Q: The target is a bacterial thioredoxin-dependent peroxiredoxin: MARLSNGQRFPNLQVPAVGGGTLNLPDDLAGQFGVVLIYRGSWCPYCNAQLAAFQRANDTLTALGVRVAALSSDDEEASRQLVESRRLGFPVGHSADIATVAEATGAYVNDEPHHLQSTGFVLAPDGTVLTAVYSSGAIGRLVPDDVAGLVRYIQEHS

The starting binder is: MKIRKFKLSDDKKKIEIEAEYYTIYIYFKKDLKSMTVEFKPDKDEGLPPIGLNFHKIIKKVLQ

The two are predicted to dock like this:
């Protein structure tokens, strides 16, 4: 399992974005703190709740200098429907290659059905990984309050 | 969530938290400004954890 080391730069990942274009990580989040949310799929109620929670927190996170992006191996149609139904205002990548993402980030993979497990990262403005949150199962994931708390802590102690 | 066990390593860079449905491992870097968190579910799916409040964990563990 090739988990990202703390202090390591987030790997270059490119996936198609809902609405067109490409989500390019970490560069699309550079210059501010970043959150990268790898989620299991639009079918997952835990992932829906997480994405909705990040959307509800998006104004607070933006004020703290945090930018959010999410991605999964879901196809374009499933991802578009998720973005629309949850009114997500942050970039959402789709059609990620499971093996490529797992090898680059250390995200756990479920074999049957085949999908990435929930994986979250908090990045410094230069793309350095500050926090990596992995789960080997359906539960456990990065949440907005942990991001806000960490960023406030760093800003108060730097 | 109900914590059954809490273990802090001798070097204070590793925390193990055993809860009812999963175990959480937290690893800190030398600079203590970054961490890796792993959730390891013990059983079938349960309620997702709310969050760890990293600020409080860092403060409690380190100073």
């Amino acid at each position: 399992m090739a988990r990202l080391s703390n202090g390591q730069r987030f790997p270059n990942l490119q996936v198609p974005a809902v609405g067109g274009g490409t989500l390019n990580l970490p560069d699309d989040l550079a210059g501010q703190f970043g959150v990268v949310l790898i989620y299991r799929g639009s079918w997952c109620p835990y992932c829906n709740a997480q994405l909705a929670a990040f959307q509800r927190a998006n104004d607070t996170l933006t004020a703290l200098g945090v930018r959010v992006a999410a991605l999964s191996s879901d196809d374009e149609e499933a991802s578009r429907q998720l973005v629309e139904s949850r009114r997500l205002g942050f970039p959402v990548g789709h059609s990620a290659d499971i093996a490529t993402v797992a090898e680059a980030t250390g995200a756990y993979v479920n074999d049957e059905p085949h999908h990435l497990q929930s994986t979250g990262f908090v990045l410094a403005p230069d793309g350095t990984v500050l926090t990596a949150v992995y789960s080997s199962g359906a539960i456990g994931r990065l949440v907005p309050d942990d991001v806000a708390g960490l960023v406030r802590y760093i800003q108060e102690h730097s | 969530m109900k914590i059954r066990k809490f273990k802090l390593s001798d070097d204070k860079k590793k925390i193990e938290i055993e809860a009812e449905y999963y175990t959480i491992y937290i690893y800190f870097k030398k600079d203590l400004k970054s961490m890796t968190v792993e959730f390891k579910p013990d059983k079938d799916e349960g309620l997702p954890p709310i969050g760890l409040n990293f600020h409080k964990i860092i403060k409690k563990v380190l100073q």

A: All structures and binding effects here are computed estimates that would need confirming by experiment.

Q: Is the design with p.His55Phe, in the binder's helix, predicted to bind the target worse?

A: No, better, and it becomes the template, the design that further changes build on. His55 touches only the target's Gly149, whereas Phe55 also reaches Leu150 and Tyr153. A larger, nonpolar ring probably suits this hydrophobic face of a target helix. Binder residues Asp31, Leu32 and Lys33 gain contacts with Tyr153 too, although the binder's Leu52 and Asn53 lose backbone hydrogen bonds to target Asp146.

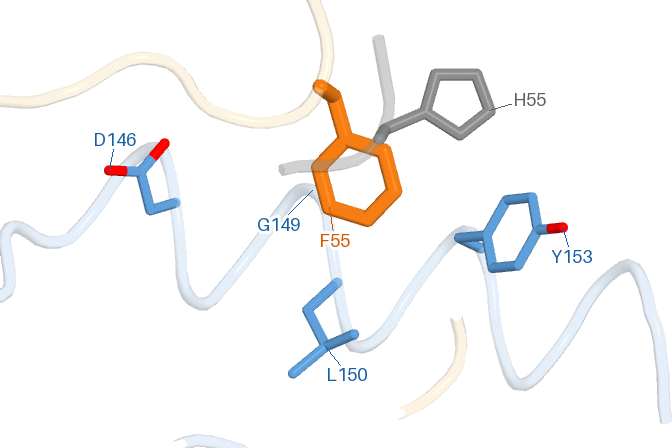
The p.His55Phe change, with the old side chain gray, the new one orange, and target residues Asp146, Gly149, Leu150 and Tyr153 blue. Throughout, dashed lines are the polar contacts of just the one model drawn; the text goes by what most predictions agree on, which may be fewer bonds.

Q: Would the loop change p.Gly51Glu be expected to weaken binding relative to this template?

A: No, better binding is predicted, so the change is kept. Gly51 grazes the target's Val143 and Glu51 has no lasting partner, so its own contacts don't explain the gain. The effect may be indirect: replacing a flexible glycine could steady the loop, and the binder's Ile50 and Phe54 now meet target Ile139 and Thr131, respectively.

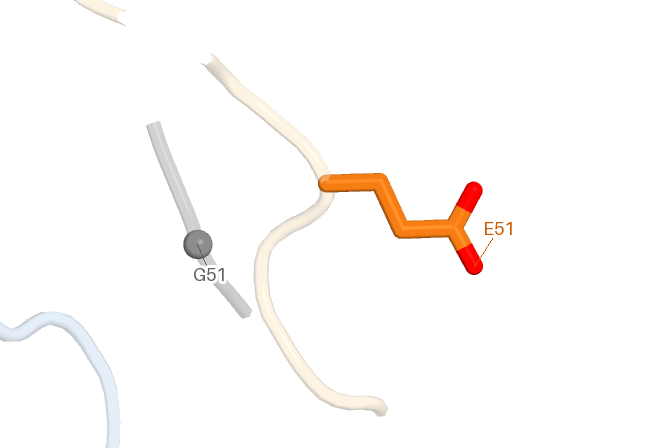
The p.Gly51Glu change, with the old binder overlaid on the new pose and no target residue near enough to show.

Q: Does p.Phe54Pro, in the helix, represent a predicted improvement?

A: No, a regression. Phe54 lies against the target's Thr131, Val133, Leu142 and Asp146, and its backbone hydrogen-bonds to Asp146. Proline only brushes that aspartate. The binder's Asn53 gains a hydrogen bond to it, but Phe55 loses one. Proline has neither an aromatic ring to cover the patch nor a backbone NH to donate, and both absences may matter.

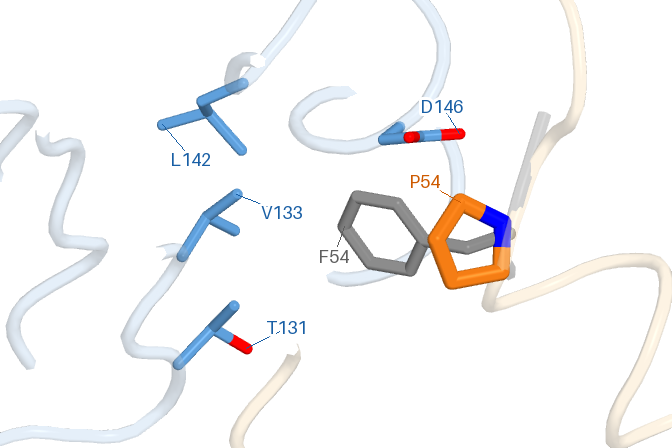
The p.Phe54Pro change beside target residues Thr131, Val133, Leu142 and Asp146.

Q: Tell me whether p.Phe39Leu, in the binder's fourth strand, gains or loses predicted affinity.

A: It loses predicted affinity. Both residues form backbone hydrogen bonds with the target's Tyr134 and Ser136. But the phenylalanine rests against target Val133, Ser135, Gly140 and Arg141, and leucine retains only Gly140. The strand pairing survives, while the smaller side chain seems to leave this surface underfilled.

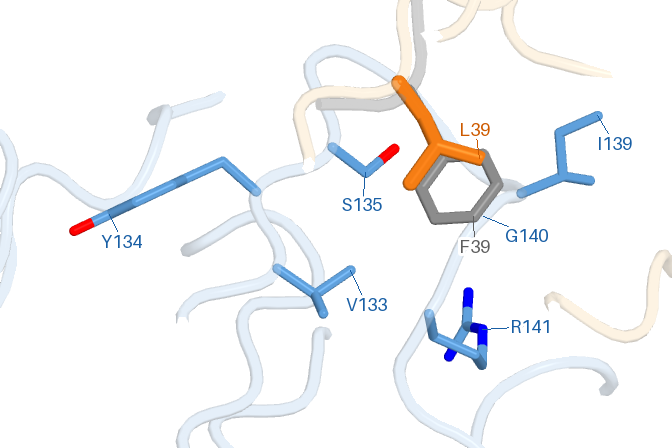
The p.Phe39Leu change among target residues Val133, Ser135, Gly140 and Arg141.

Q: Would p.Lys33Val, in a loop, help or hurt the interaction?

A: It is predicted to hurt badly. Lys33 stretches along the target's Tyr153, Ile154 and His157 and hydrogen-bonds to the His157 backbone. Valine trades all this for a backbone hydrogen bond to target Thr131, and the binder's Asp31, Ser34 and Phe54 lose contacts as well. A short, branched side chain probably lacks the reach needed here.

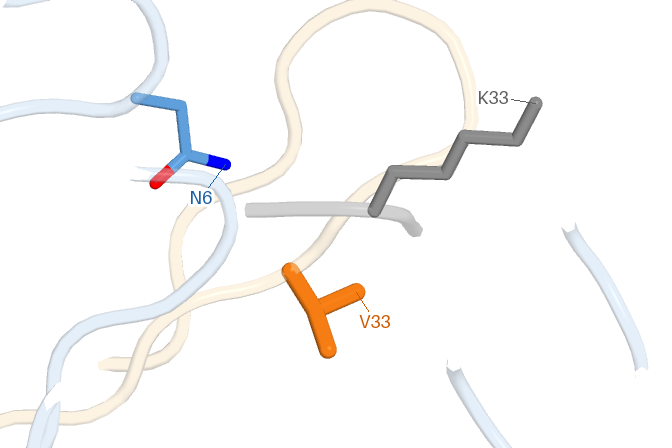
The p.Lys33Val change near target Asn6, with the old binder overlaid on the new pose.

Q: Is the design with p.Val37Met, in the fourth strand, expected to bind worse?

A: Yes, worse. Methionine preserves valine's backbone pairing with the target's Ala132 and Tyr134 and its contact with Val133. However, the binder's Phe54 loses its own contact with Val133, which suggests that the longer side chain crowds a neighbor.

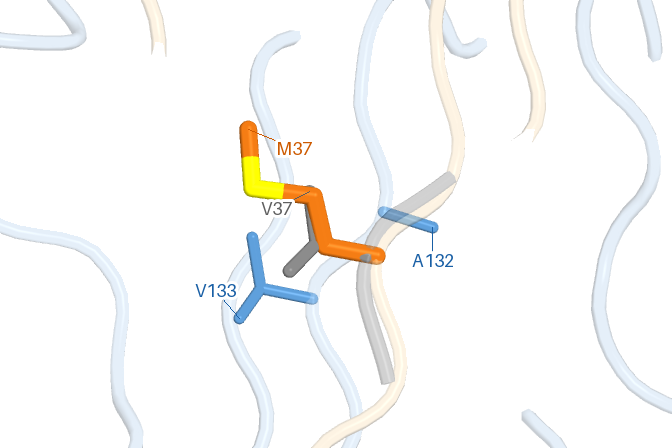
The p.Val37Met change beside target residues Ala132 and Val133.

Q: Would the p.Phe54Asp design be expected to bind less well than the template?

A: Yes, much weaker binding is predicted. Aspartate holds none of the ring's contacts, and the binder's loop from Asp31 to Lys33 loses contacts with target Tyr153 and Ile154. As with proline, the hydrophobic cover is gone. A negative charge near the target's Asp146 may add repulsion.

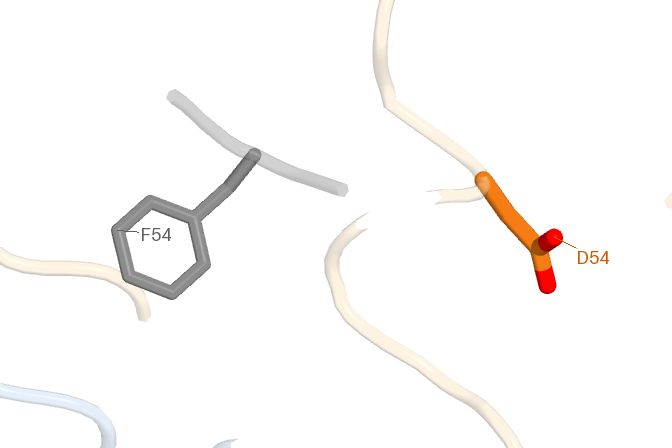
The p.Phe54Asp change, with the old binder overlaid on the new pose and no target residue near enough to show.

Q: Does the loop change p.Leu47Phe represent an improvement in modelled binding?

A: No, a regression. Either residue touches the target's Ile139 and makes a backbone hydrogen bond to its Tyr46, and the binder's Glu51 even gains a contact with target Val143. The contacts don't explain this result.

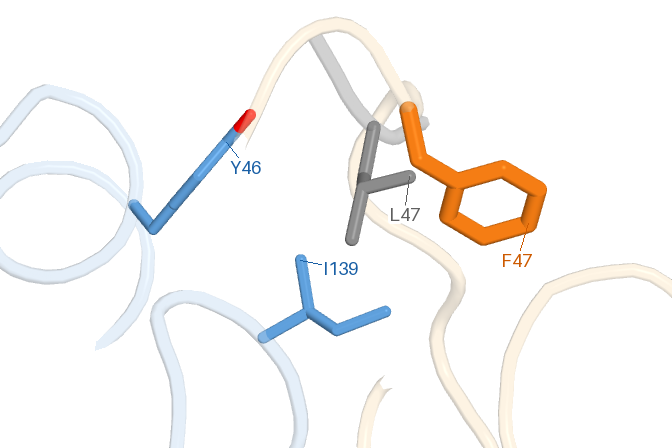
The p.Leu47Phe change beside target residues Tyr46 and Ile139.

Q: Tell me whether the p.Phe39Asp design gains or loses computed affinity.

A: It loses a great deal in the prediction. Aspartate has a backbone hydrogen bond to the target's Ser136 and touches Ile139, but the ring's contacts and the pairing with Tyr134 disappear. The binder's Glu38, Pro41 and Phe54 also shed contacts. A small, charged group that prefers water is probably a poor substitute for a ring here.

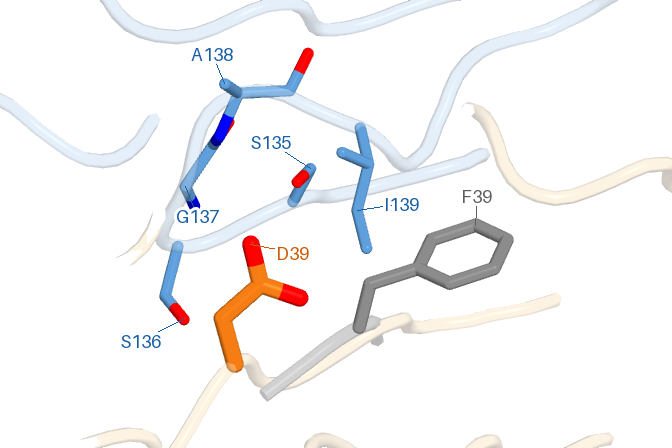
The p.Phe39Asp change near target residues Ser135 through Ile139, with the old binder overlaid on the new pose.

Q: Would p.Asn53Arg, just before the helix, help or hurt?

A: It is predicted to help, and it joins Phe55 and Glu51 in the template. Asn53 only skims the target's Asp145 and Asp146, while Arg53 settles against Val143 and Asp146. The binder's Tyr21 also picks up target Ile139. Arginine's length likely supplies the added contact, and its positive charge may suit this acidic area, though no salt bridge is modelled.

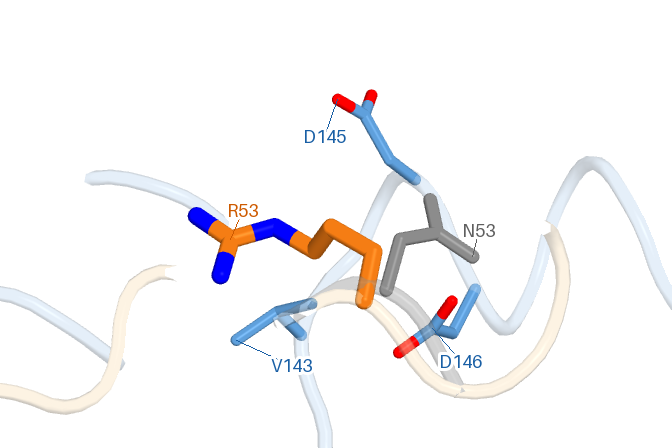
The p.Asn53Arg change beside target residues Val143, Asp145 and Asp146.

Q: Is p.Pro41Ser, in the fourth strand, predicted to make this new template bind worse?

A: Yes, worse. Pro41 fits against the target's loop at Gly137 and Ile139. Serine keeps Ile139 and adds a backbone hydrogen bond to target Ser136, but gives up Gly137. The binder's Glu51 also comes close to the like-charged target Asp145. Proline's rigid, nonpolar ring may be worth more than the new bond.

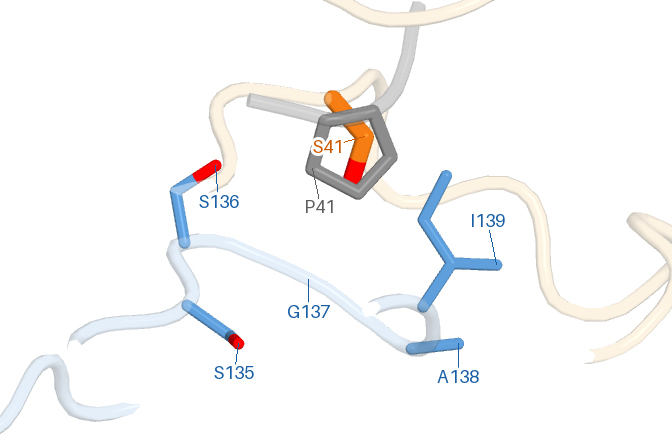
The p.Pro41Ser change beside target residues Ser135 through Ile139.

Q: With Arg53 now present, would p.Phe39Leu be expected to weaken binding?

A: Yes, far weaker binding is predicted. Leucine keeps the backbone pairing and touches the target's Ile139 and Gly140, but again misses Val133, Ser135 and Arg141. This time the binder's Lys40 also loses its hydrogen bond to target Tyr108, and binder Phe54 leaves target Leu142, which may explain the larger penalty.

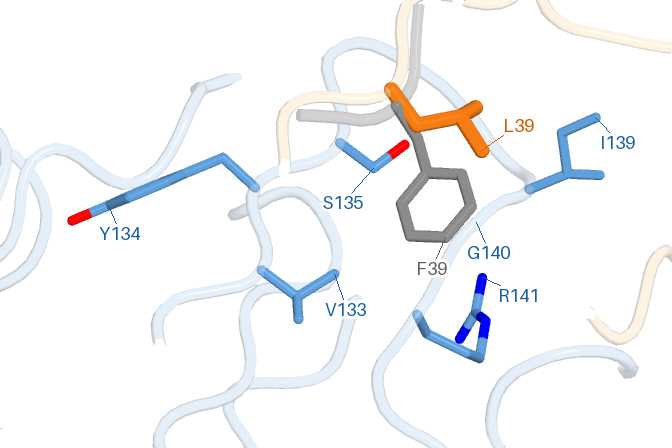
The p.Phe39Leu change among target residues Val133, Ser135, Ile139, Gly140 and Arg141.

Q: Does p.Asp31Ala, in a loop, represent a predicted improvement?

A: No, a regression. In this template Asp31 has only glancing contact with the target's Tyr153 and Ile154, and alanine has none that persists. So small a difference explains little, though aspartate may help shape the binder's own loop.

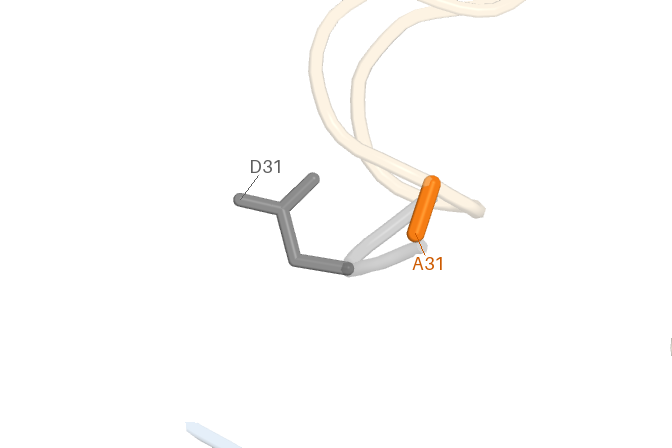
The p.Asp31Ala change, with no target residue near enough to show.

Q: Tell me whether the p.Phe39Thr design gains or loses modelled affinity.

A: It loses modelled affinity. Threonine, generally comfortable in strands, maintains the backbone pairing and the contacts with target Ser135 and Gly140, but appears too short for Val133 and Arg141. The binder's Lys40 and Phe54 also let go of target Tyr108 and Val133, respectively.

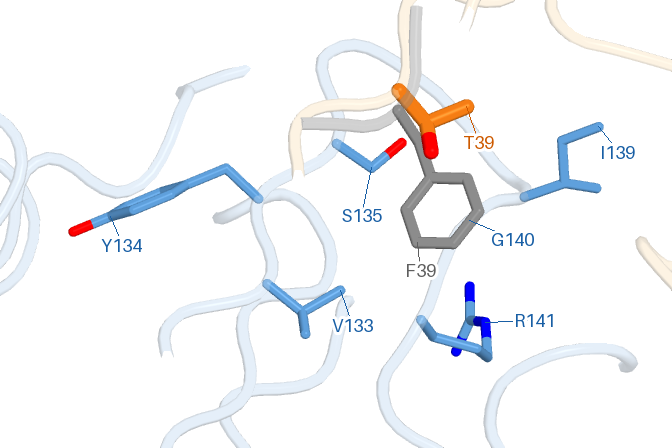
The p.Phe39Thr change among target residues Val133, Ser135, Gly140 and Arg141.

Q: Would the loop change p.Lys30Ser help or hurt the interaction?

A: It is predicted to hurt greatly. Lys30 just grazes the target's Tyr153, and serine makes no stable contact. Elsewhere, binder Tyr21 loses target Ile139, while the binder's Lys33 and Ser34 gain contacts. These shifts don't account for so large a drop.

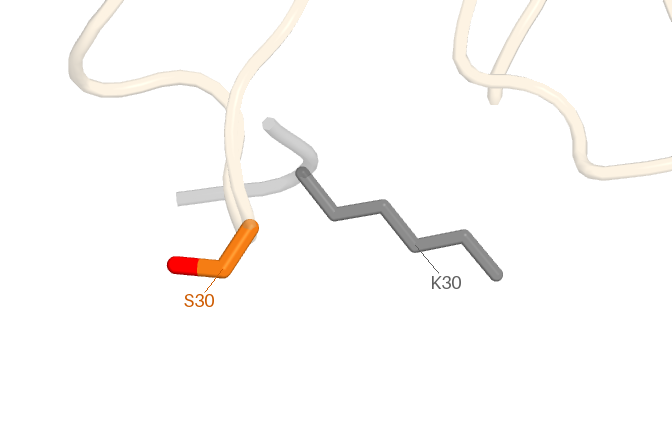
The p.Lys30Ser change, with the old binder overlaid on the new pose and no target residue near enough to show.

Q: Is the p.Phe39Trp design, with its larger ring, expected to bind worse?

A: Yes, worse. Tryptophan preserves the backbone pairing and meets the target's Ser135, Ile139 and Gly140. Yet like leucine, aspartate and threonine, it lacks the contacts with Val133 and Arg141. The site seems to favor phenylalanine's particular shape over sheer size or aromatic character.

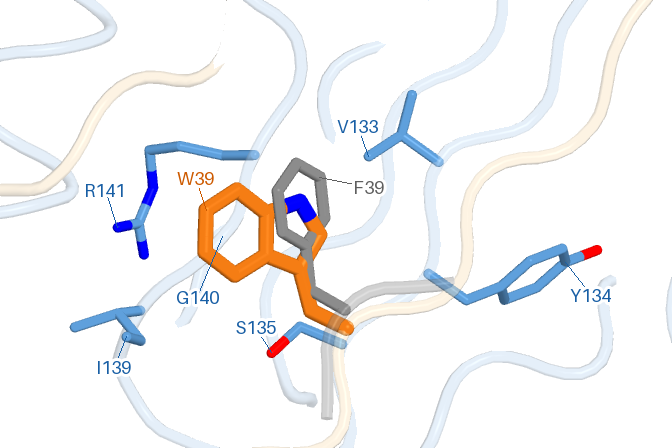
The p.Phe39Trp change among target residues Val133, Ser135, Ile139, Gly140 and Arg141.

Q: Would the p.Leu47Asp design be expected to bind less well than the template?

A: Yes, much weaker binding is predicted. Leucine's contact with target Ile139 and its backbone hydrogen bond to target Tyr46 both vanish, leaving a faint touch on that tyrosine. The binder's Tyr22 picks up Ile139, apparently without compensating. Taken with the phenylalanine result, this suggests a preference for a nonpolar side chain of moderate size.

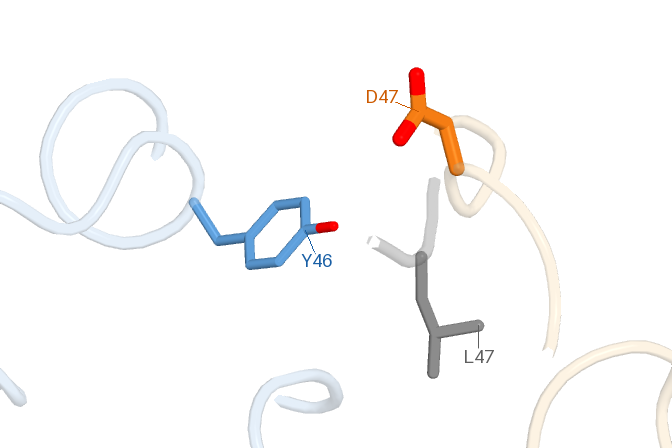
The p.Leu47Asp change near target Tyr46, with the old binder overlaid on the new pose.

Q: Does p.Lys40Ile, in the fourth strand, represent an improvement in predicted binding?

A: No, a regression. Lys40 hydrogen-bonds to the target's Tyr108, whereas isoleucine only brushes Tyr108 and Ser136. Its side chain has no polar group to form that bond, which is the likely cost.

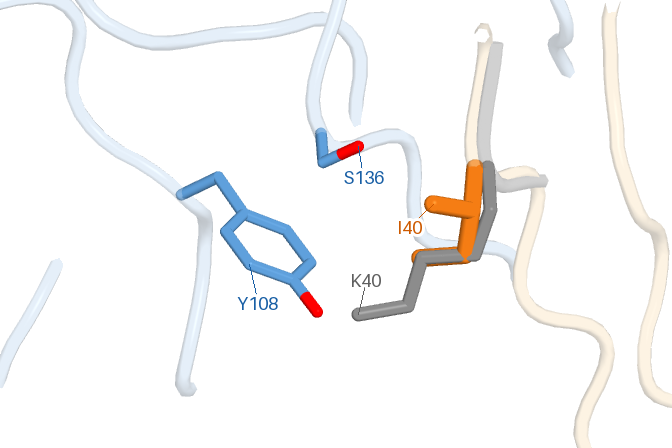
The p.Lys40Ile change beside target residues Tyr108 and Ser136.

Q: Which design comes out best overall?

A: The one combining p.Gly51Glu, p.Asn53Arg and p.His55Phe. It is predicted to bind far better than the starting design, and its interface is modelled with confidence. Its sequence is: MKIRKFKLSDDKKKIEIEAEYYTIYIYFKKDLKSMTVEFKPDKDEGLPPIELRFFKIIKKVLQ

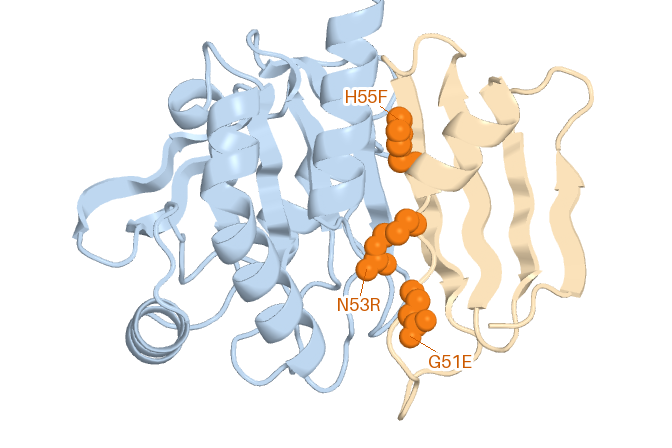
The whole final complex, with the target pale blue, the binder pale orange and the side chains that differ from the start as orange spheres.

Q: What does this target want from a binder?

A: The predictions favor a binder strand whose Met35, Val37 and Phe39 pair, backbone to backbone, with the target from Leu130 to Ser136. Along that binder strand, they favor compact valine at 37, phenylalanine at 39, a long hydrogen-bonding side chain at 40 and proline at 41. The binder's Glu38 adds a salt bridge to target Arg3, though no design tests its value.

In the binder's helix, they favor aromatic rings: Phe54 against target Val133 and Leu142, and Phe55 against target Gly149, Leu150 and Tyr153. In the binder's loops, they favor a long side chain at 33, leucine at 47 for target Ile139, glutamate over glycine at 51, and arginine at 53 beside target Val143 and Asp146.

They argue most strongly against aspartate at the binder's hydrophobic positions 39, 47 and 54, leucine at 39 in the best design, and shortening Lys30 or Lys33. Extra bulk at 37, 39 or 47 is also disfavored. Even binder residues with little target contact, such as Lys30 and Asp31, are predicted to be costly to trim.